Designing a minibinder for the ATP synthase epsilon chain

How can a small helical protein grip a set of β-strands whose nonpolar side chains lie among polar and charged ones? It must cover oily surface while leaving polar groups with either water or a partner. This is the problem posed by our target, the ATP synthase epsilon chain from Mycoplasmatota.

The target sequence is: MHSYSNLKIVTQARTFYNGPVLSVELKTKSGGSIVLQPNRSELLTTIDICKLVIKDYPDNKEKVYSISDGIVYADKSSINIITNDIILNSDIDLKKAESDRDKAINILSSNNDVEVISRFEIKLKKAINRINVSQHK

The starting binder is: NRILRSINKLFLNLAKEKLTDEEKVLAGIIFAFQALGISMDEIEYVFSLFKKYGTEEQLRELIEDIREGNAEGFIERVIKFVEEAEQ

The predicted pose of the binder on its target:
């Protein structure tokens, strides 16, 4: 019986997070929003663009991030996240995120190219997610 | 090959991280195949095969590829593993 999970978040640049947590809340592409806690059965799935909420051990302090693509693997004692796009809510440049949203909207309104549309729909979702996360309280 | 050279550098950096060997190999699979343009769904499949069927000997060989910055050897070894795991 484990009191916490060991959370590691790895990006191409570095180990972004390494420490004990009580829970991690995120959205999966296949199963919607989930909360990962210690002593749960194994899970391997892809991460959808979402708000990621970490509650640390032992203080239950909340940290909130914007996360995009990635893979999460969890078992009874560990949570491992591998992603190239994660940022703490207070580190988000809101004006840049709003500009990215507006740019994506403009490109989508003026283009019929399937690849351009697909690419900028993803960019729009990422920008909206960052805006929402930066304003989280 | 520019892509392979970029993965080699990524591997040398990954080798320095405070992670277990398994964690490094799993991250290596995702980052290398992502750089090659393989879809995340296919990478998840490869990841699941390694978690389910990977041996300690295979892990040791793959971590050595990472430590040496040998992206080509690493990728070849993973592809061979997948082919064997499927039959």
């Amino acid at each position: 019986m484990h009191s916490y999970s060991n959370l590691k978040i790895v990006t191409q640049a570095r180990t972004f997070y390494n420490g004990p947590v009580l829970s991690v809340e995120l959205k999966t592409k296949s199963g919607g929003s989930i909360v990962l806690q210690p002593n749960r059965s194994e899970l391997l799935t892809t991460i959808d663009i979402c708000k990621l909420v970490i509650k640390d051990y032992p203080d239950n302090k909340e940290k909130v991030y914007s996360i995009s693509d990635g893979i999460v693997y969890a078992d009874k004692s560990s949570i491992n996240i591998i992603t190239n796009d994660i940022i703490l809510n207070s580190d988000i440049d809101l004006k840049k995120a709003e500009s990215d949203r507006d740019k994506a909207i403009n490109i989508l309104s003026s283009n019929n190219d399937v690849e351009v549309i697909s690419r900028f729909e993803i960019k729009l979702k990422k920008a909206i997610n960052r805006i929402n996360v930066s304003q989280h309280k | 090959n520019r892509i392979l050279r970029s993965i080699n550098k990524l591997f040398l950096n990954l080798a320095k991280e405070k992670l277990t060997d398994e964690e490094k190999v799993l991250a290596g699979i995702i980052f290398a195949f992502q750089a090659l343009g393989i879809s995340m769904d296919e990478i998840e499949y490869v990841f699941s095969l390694f978690k389910k069927y990977g041996t300690e000997e295979q892990l040791r060989e793959l971590i050595e590829d990472i430590r040496e910055g040998n992206a080509e050897g690493f990728i070849e070894r993973v592809i061979k593993f997948v082919e064997e795991a499927e039959q």

All structures and binding outcomes here are computed, and none comes from an experiment. Every substitution is made in the binder, and each design is compared with the template, the best design so far.

What happens with tyrosine in place of Glu17, which touches target Arg14 and hydrogen-bonds to target Thr15, and lysine in place of Leu19, which rests on target Val10? Predicted affinity falls sharply, and no reliable complex emerges. This loop may miss its hydrogen bonds, its nonpolar contact or both.

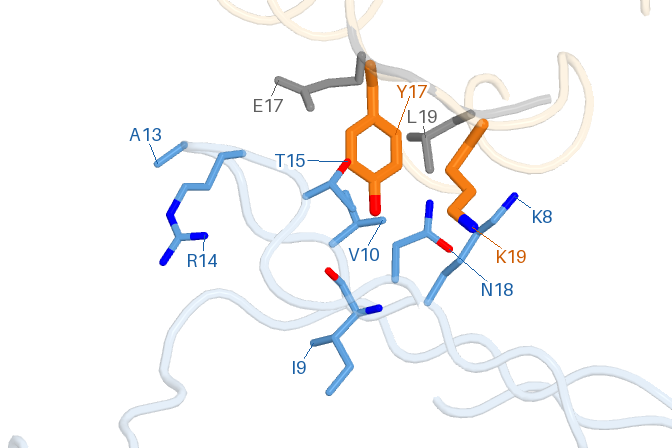
Tyr17 and Lys19 are overlaid on the template's pose near target Val10, Arg14 and Thr15, with old side chains gray, new ones orange and target residues blue. These views use one predicted model apiece and draw its polar contacts as dashes; the text goes by what most predictions agree on, which may be fewer bonds.

In helix 2, Ala27 grazes target Val10 and Ile82, while in helix 3, Phe47 lies against target Leu44 and Tyr73. What follows from arginine in place of Ala27 and aspartate in place of Phe47? Predicted affinity falls steeply, leaving the binder's position uncertain. Either charge could be costly beside nonpolar surface.

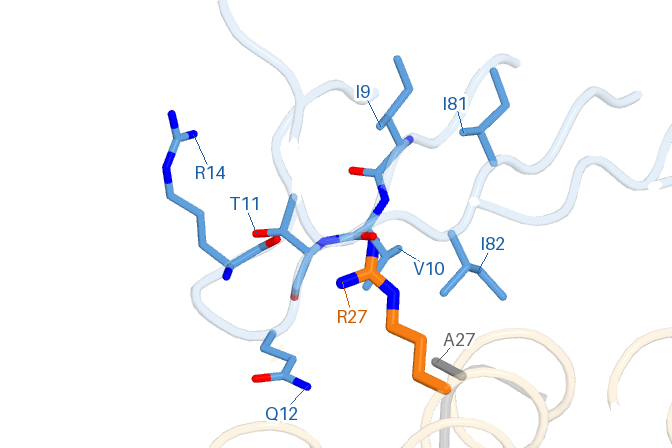
Arg27 is overlaid on the template's pose near target Val10 and Ile82.

What about phenylalanine in place of Leu26, which brushes target Ile82, and glutamine in place of Phe31, which meets target Val10, Thr11, Gln12, Ile82 and Asn84? These helix 2 substitutions bring a large fall in predicted affinity, with no dependable pose. Losing the broadly engaged ring is a plausible cause, though it is not isolated.

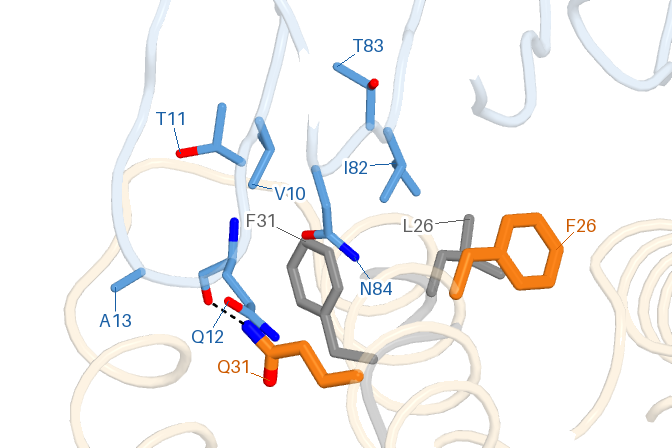
Gln31 and Phe26 appear with target Val10, Gln12 and Ile82.

How does the binder fare with asparagine in place of Leu19 and isoleucine in place of Leu26, beside target Val10 and Ile82 respectively? Predicted affinity falls far, and the binder cannot be placed with confidence. Asparagine may be too polar for valine, or the branched isoleucine may disturb helix 2.

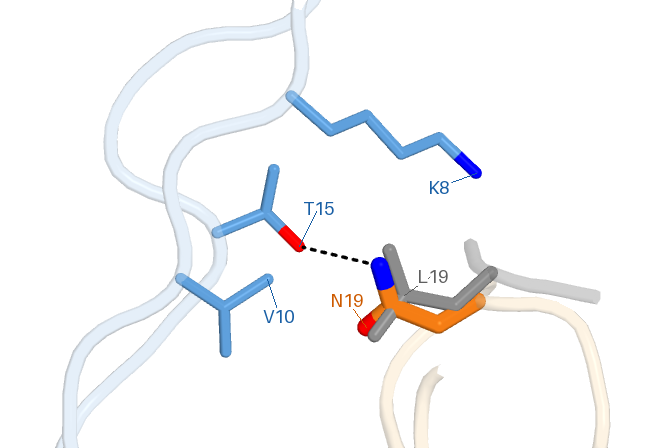
Asn19 is shown with target Lys8, Val10 and Thr15.

Suppose we put tyrosine in place of Glu17, the partner of target Arg14 and Thr15, and valine in place of Ala27, near target Val10 and Ile82? Predicted affinity again falls heavily, without a trustworthy complex. Both tyrosine designs give up a carboxylate beside arginine, which may matter.

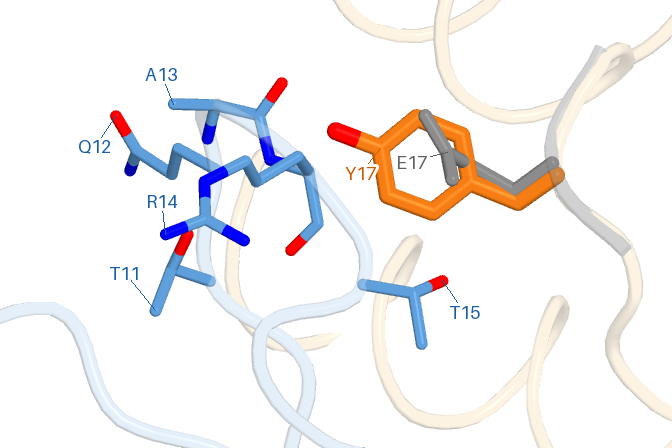
Tyr17 is overlaid on the template's pose near target Arg14 and Thr15.

Leu19 and Phe31 both touch target Val10. What comes of phenylalanine in place of Leu19 and serine in place of Phe31? The fall in predicted affinity is large. No credible pose is available to explain it, but serine presumably covers much less than the ring it replaces.

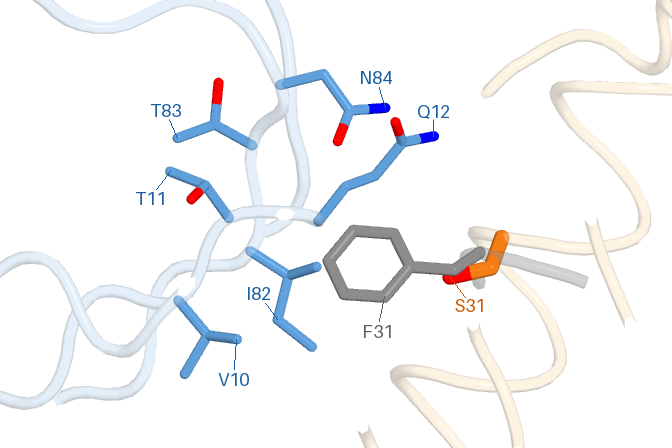
Ser31 is shown with target Val10, Gln12 and Ile82.

And phenylalanine in place of Leu10, which meets target Gln12 from helix 1, with serine in place of Glu17, bonded to target Thr15? Predicted affinity falls greatly, and the arrangement is unresolved. Serine may lack glutamate's reach, or the ring may crowd the glutamine.

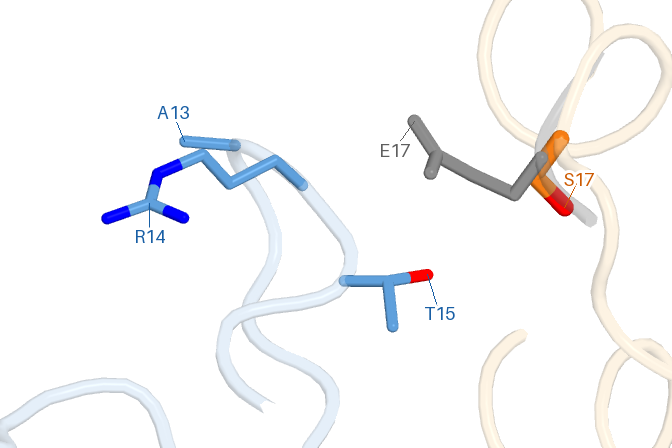
Ser17 is overlaid on the template's pose near target Ala13, Arg14 and Thr15.

Ala27 only skims target Val10 and Ile82, and Glu44 in helix 3 touches target Thr45 and Thr46. What do threonine in place of Ala27 and alanine in place of Glu44 do? Predicted affinity rises sharply, and this design becomes the template. Thr27 now packs against target Ile82, and Ala44 and Phe47 against target Ile71, although Phe31 loses some contacts. Removing a charge may let helix 3 settle onto nonpolar surface, but either substitution could be responsible.

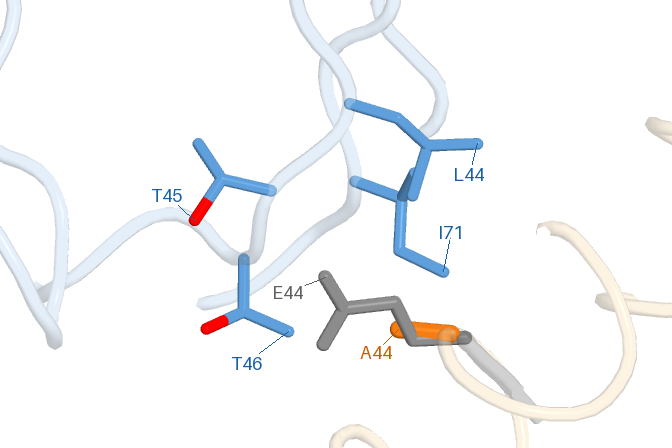
Ala44 is shown with target Leu44, Thr45, Thr46 and Ile71.

In the loops, Lys18 grazes target Lys8 and Asn18, while Ile38 makes no lasting contact. What of aspartate in place of Lys18 and valine in place of Ile38? Predicted affinity holds about level, and the template stays. Asp18 only brushes target Lys8 and Val38 remains unengaged, so both seem peripheral.

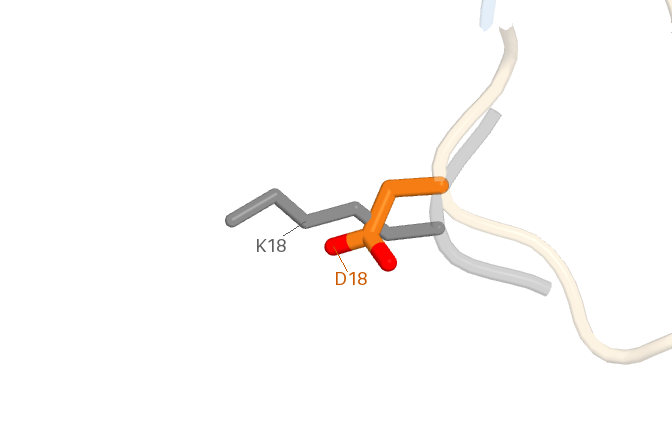
Asp18 is shown with no target residue close enough to draw.

What if we put glutamate in place of that peripheral Lys18, and histidine in place of Met40, which covers target Thr46, Gly70 and Ile71 from helix 3? Predicted affinity falls steeply. Glu18 keeps the same faint contacts, while His40 meets target Asp69 and Ile71 but leaves Thr46 and Gly70. A rigid polar ring may fit this spot poorly.

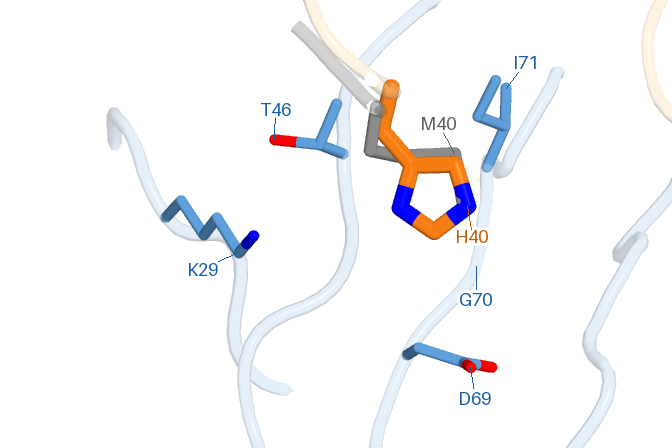
His40 is shown with target Thr46, Asp69, Gly70 and Ile71.

In this template, Leu19 contacts target Lys8 and Val10, and Asp41 in helix 3 skims target Lys29 and Thr46. How do phenylalanine in place of Leu19 and asparagine in place of Asp41 fare? There is a large fall in predicted affinity. Phe19 touches target Val10 and Thr15, and Glu17 loses its hydrogen bond to that threonine's backbone, suggesting that the ring displaces the loop.

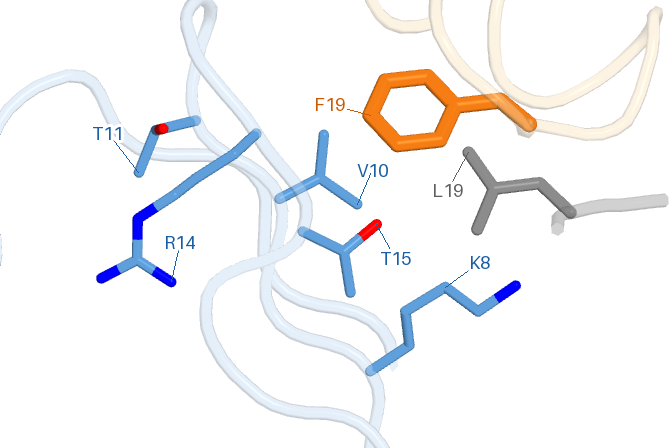
Phe19 is shown with target Lys8, Val10 and Thr15.

What about alanine in place of Leu10, against target Gln12, and valine in place of Asp41, lightly touching target Lys29 and Thr46? Predicted affinity falls far. Ala10 still meets target Gln12 and Val41 still grazes target Thr46. Binder Glu23 leaves target Asn80, but it also does so in the level Val38 design, so the contacts do not explain this result.

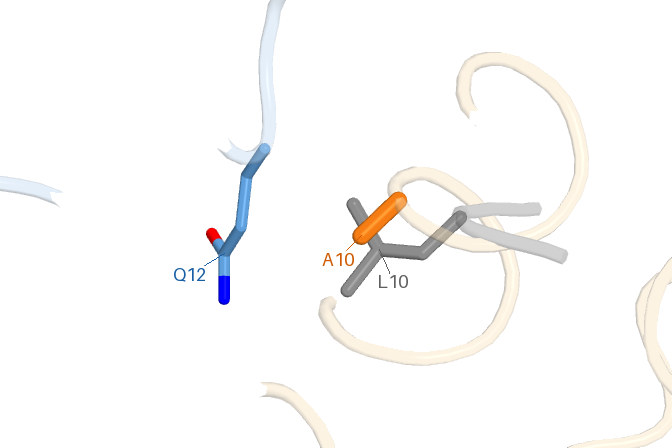
Ala10 is shown with target Gln12.

Ile30 in helix 2 sits on target Ile71 and Ile82. What happens with phenylalanine in place of Ile30 and aspartate in place of Lys18, the distant neighbor of target Lys8 and Asn18? Predicted affinity rises greatly, and both substitutions enter the template. Phe30 keeps both isoleucine contacts and adds target Gly70, while Phe31 and Phe47 gain packing against target Ile82 as Thr27 loses it. Since Asp18 appeared earlier with little effect, fuller packing by the ring is the likelier cause.

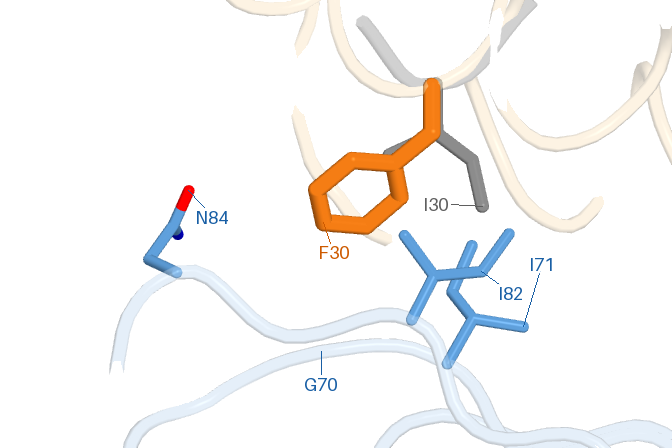
Phe30 is shown with target Gly70, Ile71 and Ile82.

What follows from threonine in place of both Phe30, on target Gly70, Ile71 and Ile82, and Phe31, on target Thr11, Gln12 and Ile82? Predicted affinity falls. Thr30 retains only target Ile82, and Thr31 scarcely reaches target Ala13. A new hydrogen bond from Asp41 to target Thr46 apparently cannot repay the lost coverage.

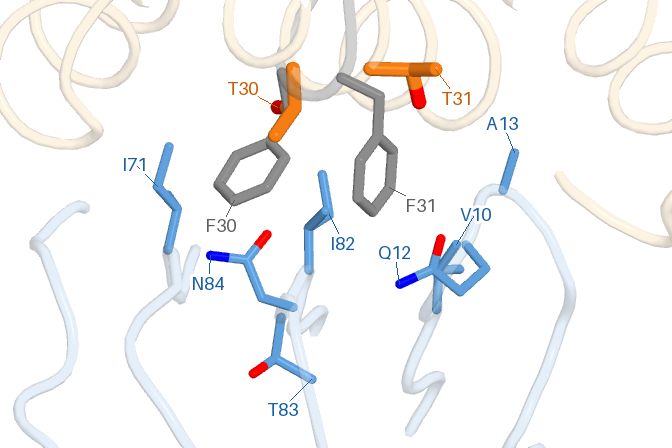
Thr30 and Thr31 appear with target Ala13, Ile71 and Ile82.

Phe47 now spans target Leu44, Ile71, Tyr73 and Ile82. What do we get from alanine in place of Phe47 and tryptophan in place of Phe31, against target Thr11, Gln12 and Ile82? Predicted affinity is essentially unchanged, so the template stands. Ala47 keeps only target Leu44, while Trp31 adds target Val10. A gain at one position may offset a loss at the other.

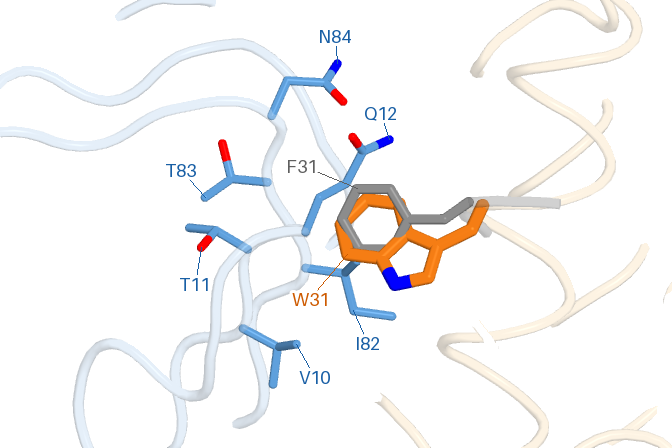
Trp31 is shown with target Val10, Thr11, Gln12 and Ile82.

And isoleucine in place of that widely engaged Phe47, with arginine in place of Thr27, which now just brushes target Val10 and Ile82? Here predicted affinity falls. Arg27 meets target Val10 and Arg14 and hydrogen-bonds to the backbone of target Thr11 and Gln12. However, Ile47 hardly touches the target, Leu19 leaves target Val10, and Glu17 loses its backbone bond to target Thr15. These losses seem to outweigh the new bonds.

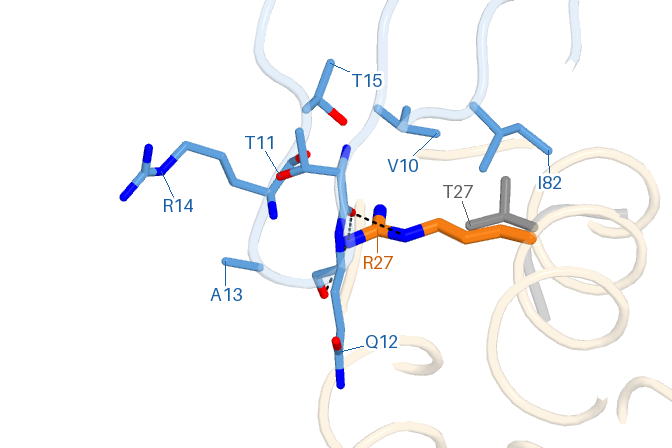
Arg27 is shown with target Val10, Thr11, Gln12 and Arg14.

What comes of threonine in place of both Met40, on target Thr46, Asp69, Gly70 and Ile71, and Asp41, grazing target Thr46? Predicted affinity scarcely moves, and the template is kept. Thr41 stays marginal, while Thr40 preserves most of the packing and hydrogen-bonds to target Asp69, perhaps compensating for its smaller size.

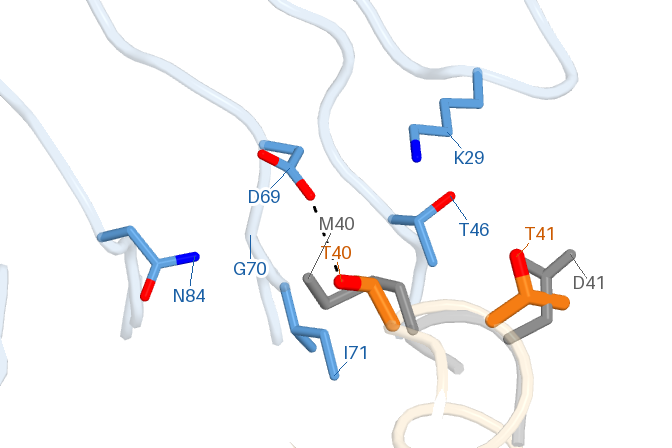
Thr40 and Thr41 appear with target Thr46, Asp69, Gly70 and Ile71.

The best design overall carries aspartate in place of Lys18, threonine in place of Ala27, phenylalanine in place of Ile30 and alanine in place of Glu44. Its interface is modelled with confidence, and its predicted affinity is far above that of the start.

Its sequence is: NRILRSINKLFLNLAKEDLTDEEKVLTGIFFAFQALGISMDEIAYVFSLFKKYGTEEQLRELIEDIREGNAEGFIERVIKFVEEAEQ

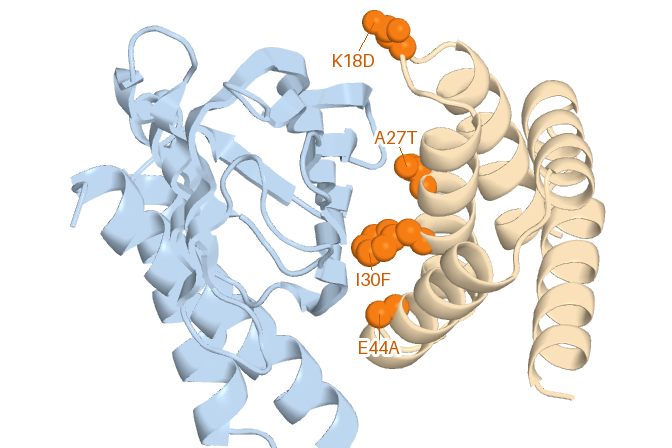
The final complex shows the target in pale blue and the binder in pale orange, with side chains that differ from the start as orange spheres.

So what does this target want? The predictions favor nonpolar cover over target Ile71 and Ile82, with aromatic rings at binder positions 30 and 31 and small uncharged residues at 27 and 44, a pair whose contributions are not separated. Binder Phe47 extends that cover, although alanine is tolerated there alongside Trp31. Methionine or threonine suits position 40.

Around this core, the predictions favor keeping binder Leu10 against target Gln12, Leu19 against target Val10, and Glu17 hydrogen-bonded to target Thr15. They disfavor designs with polar replacements for Phe31, arginine at 27, histidine at 40 or aspartate at 47, though each of these warnings rests on substitutions made in pairs.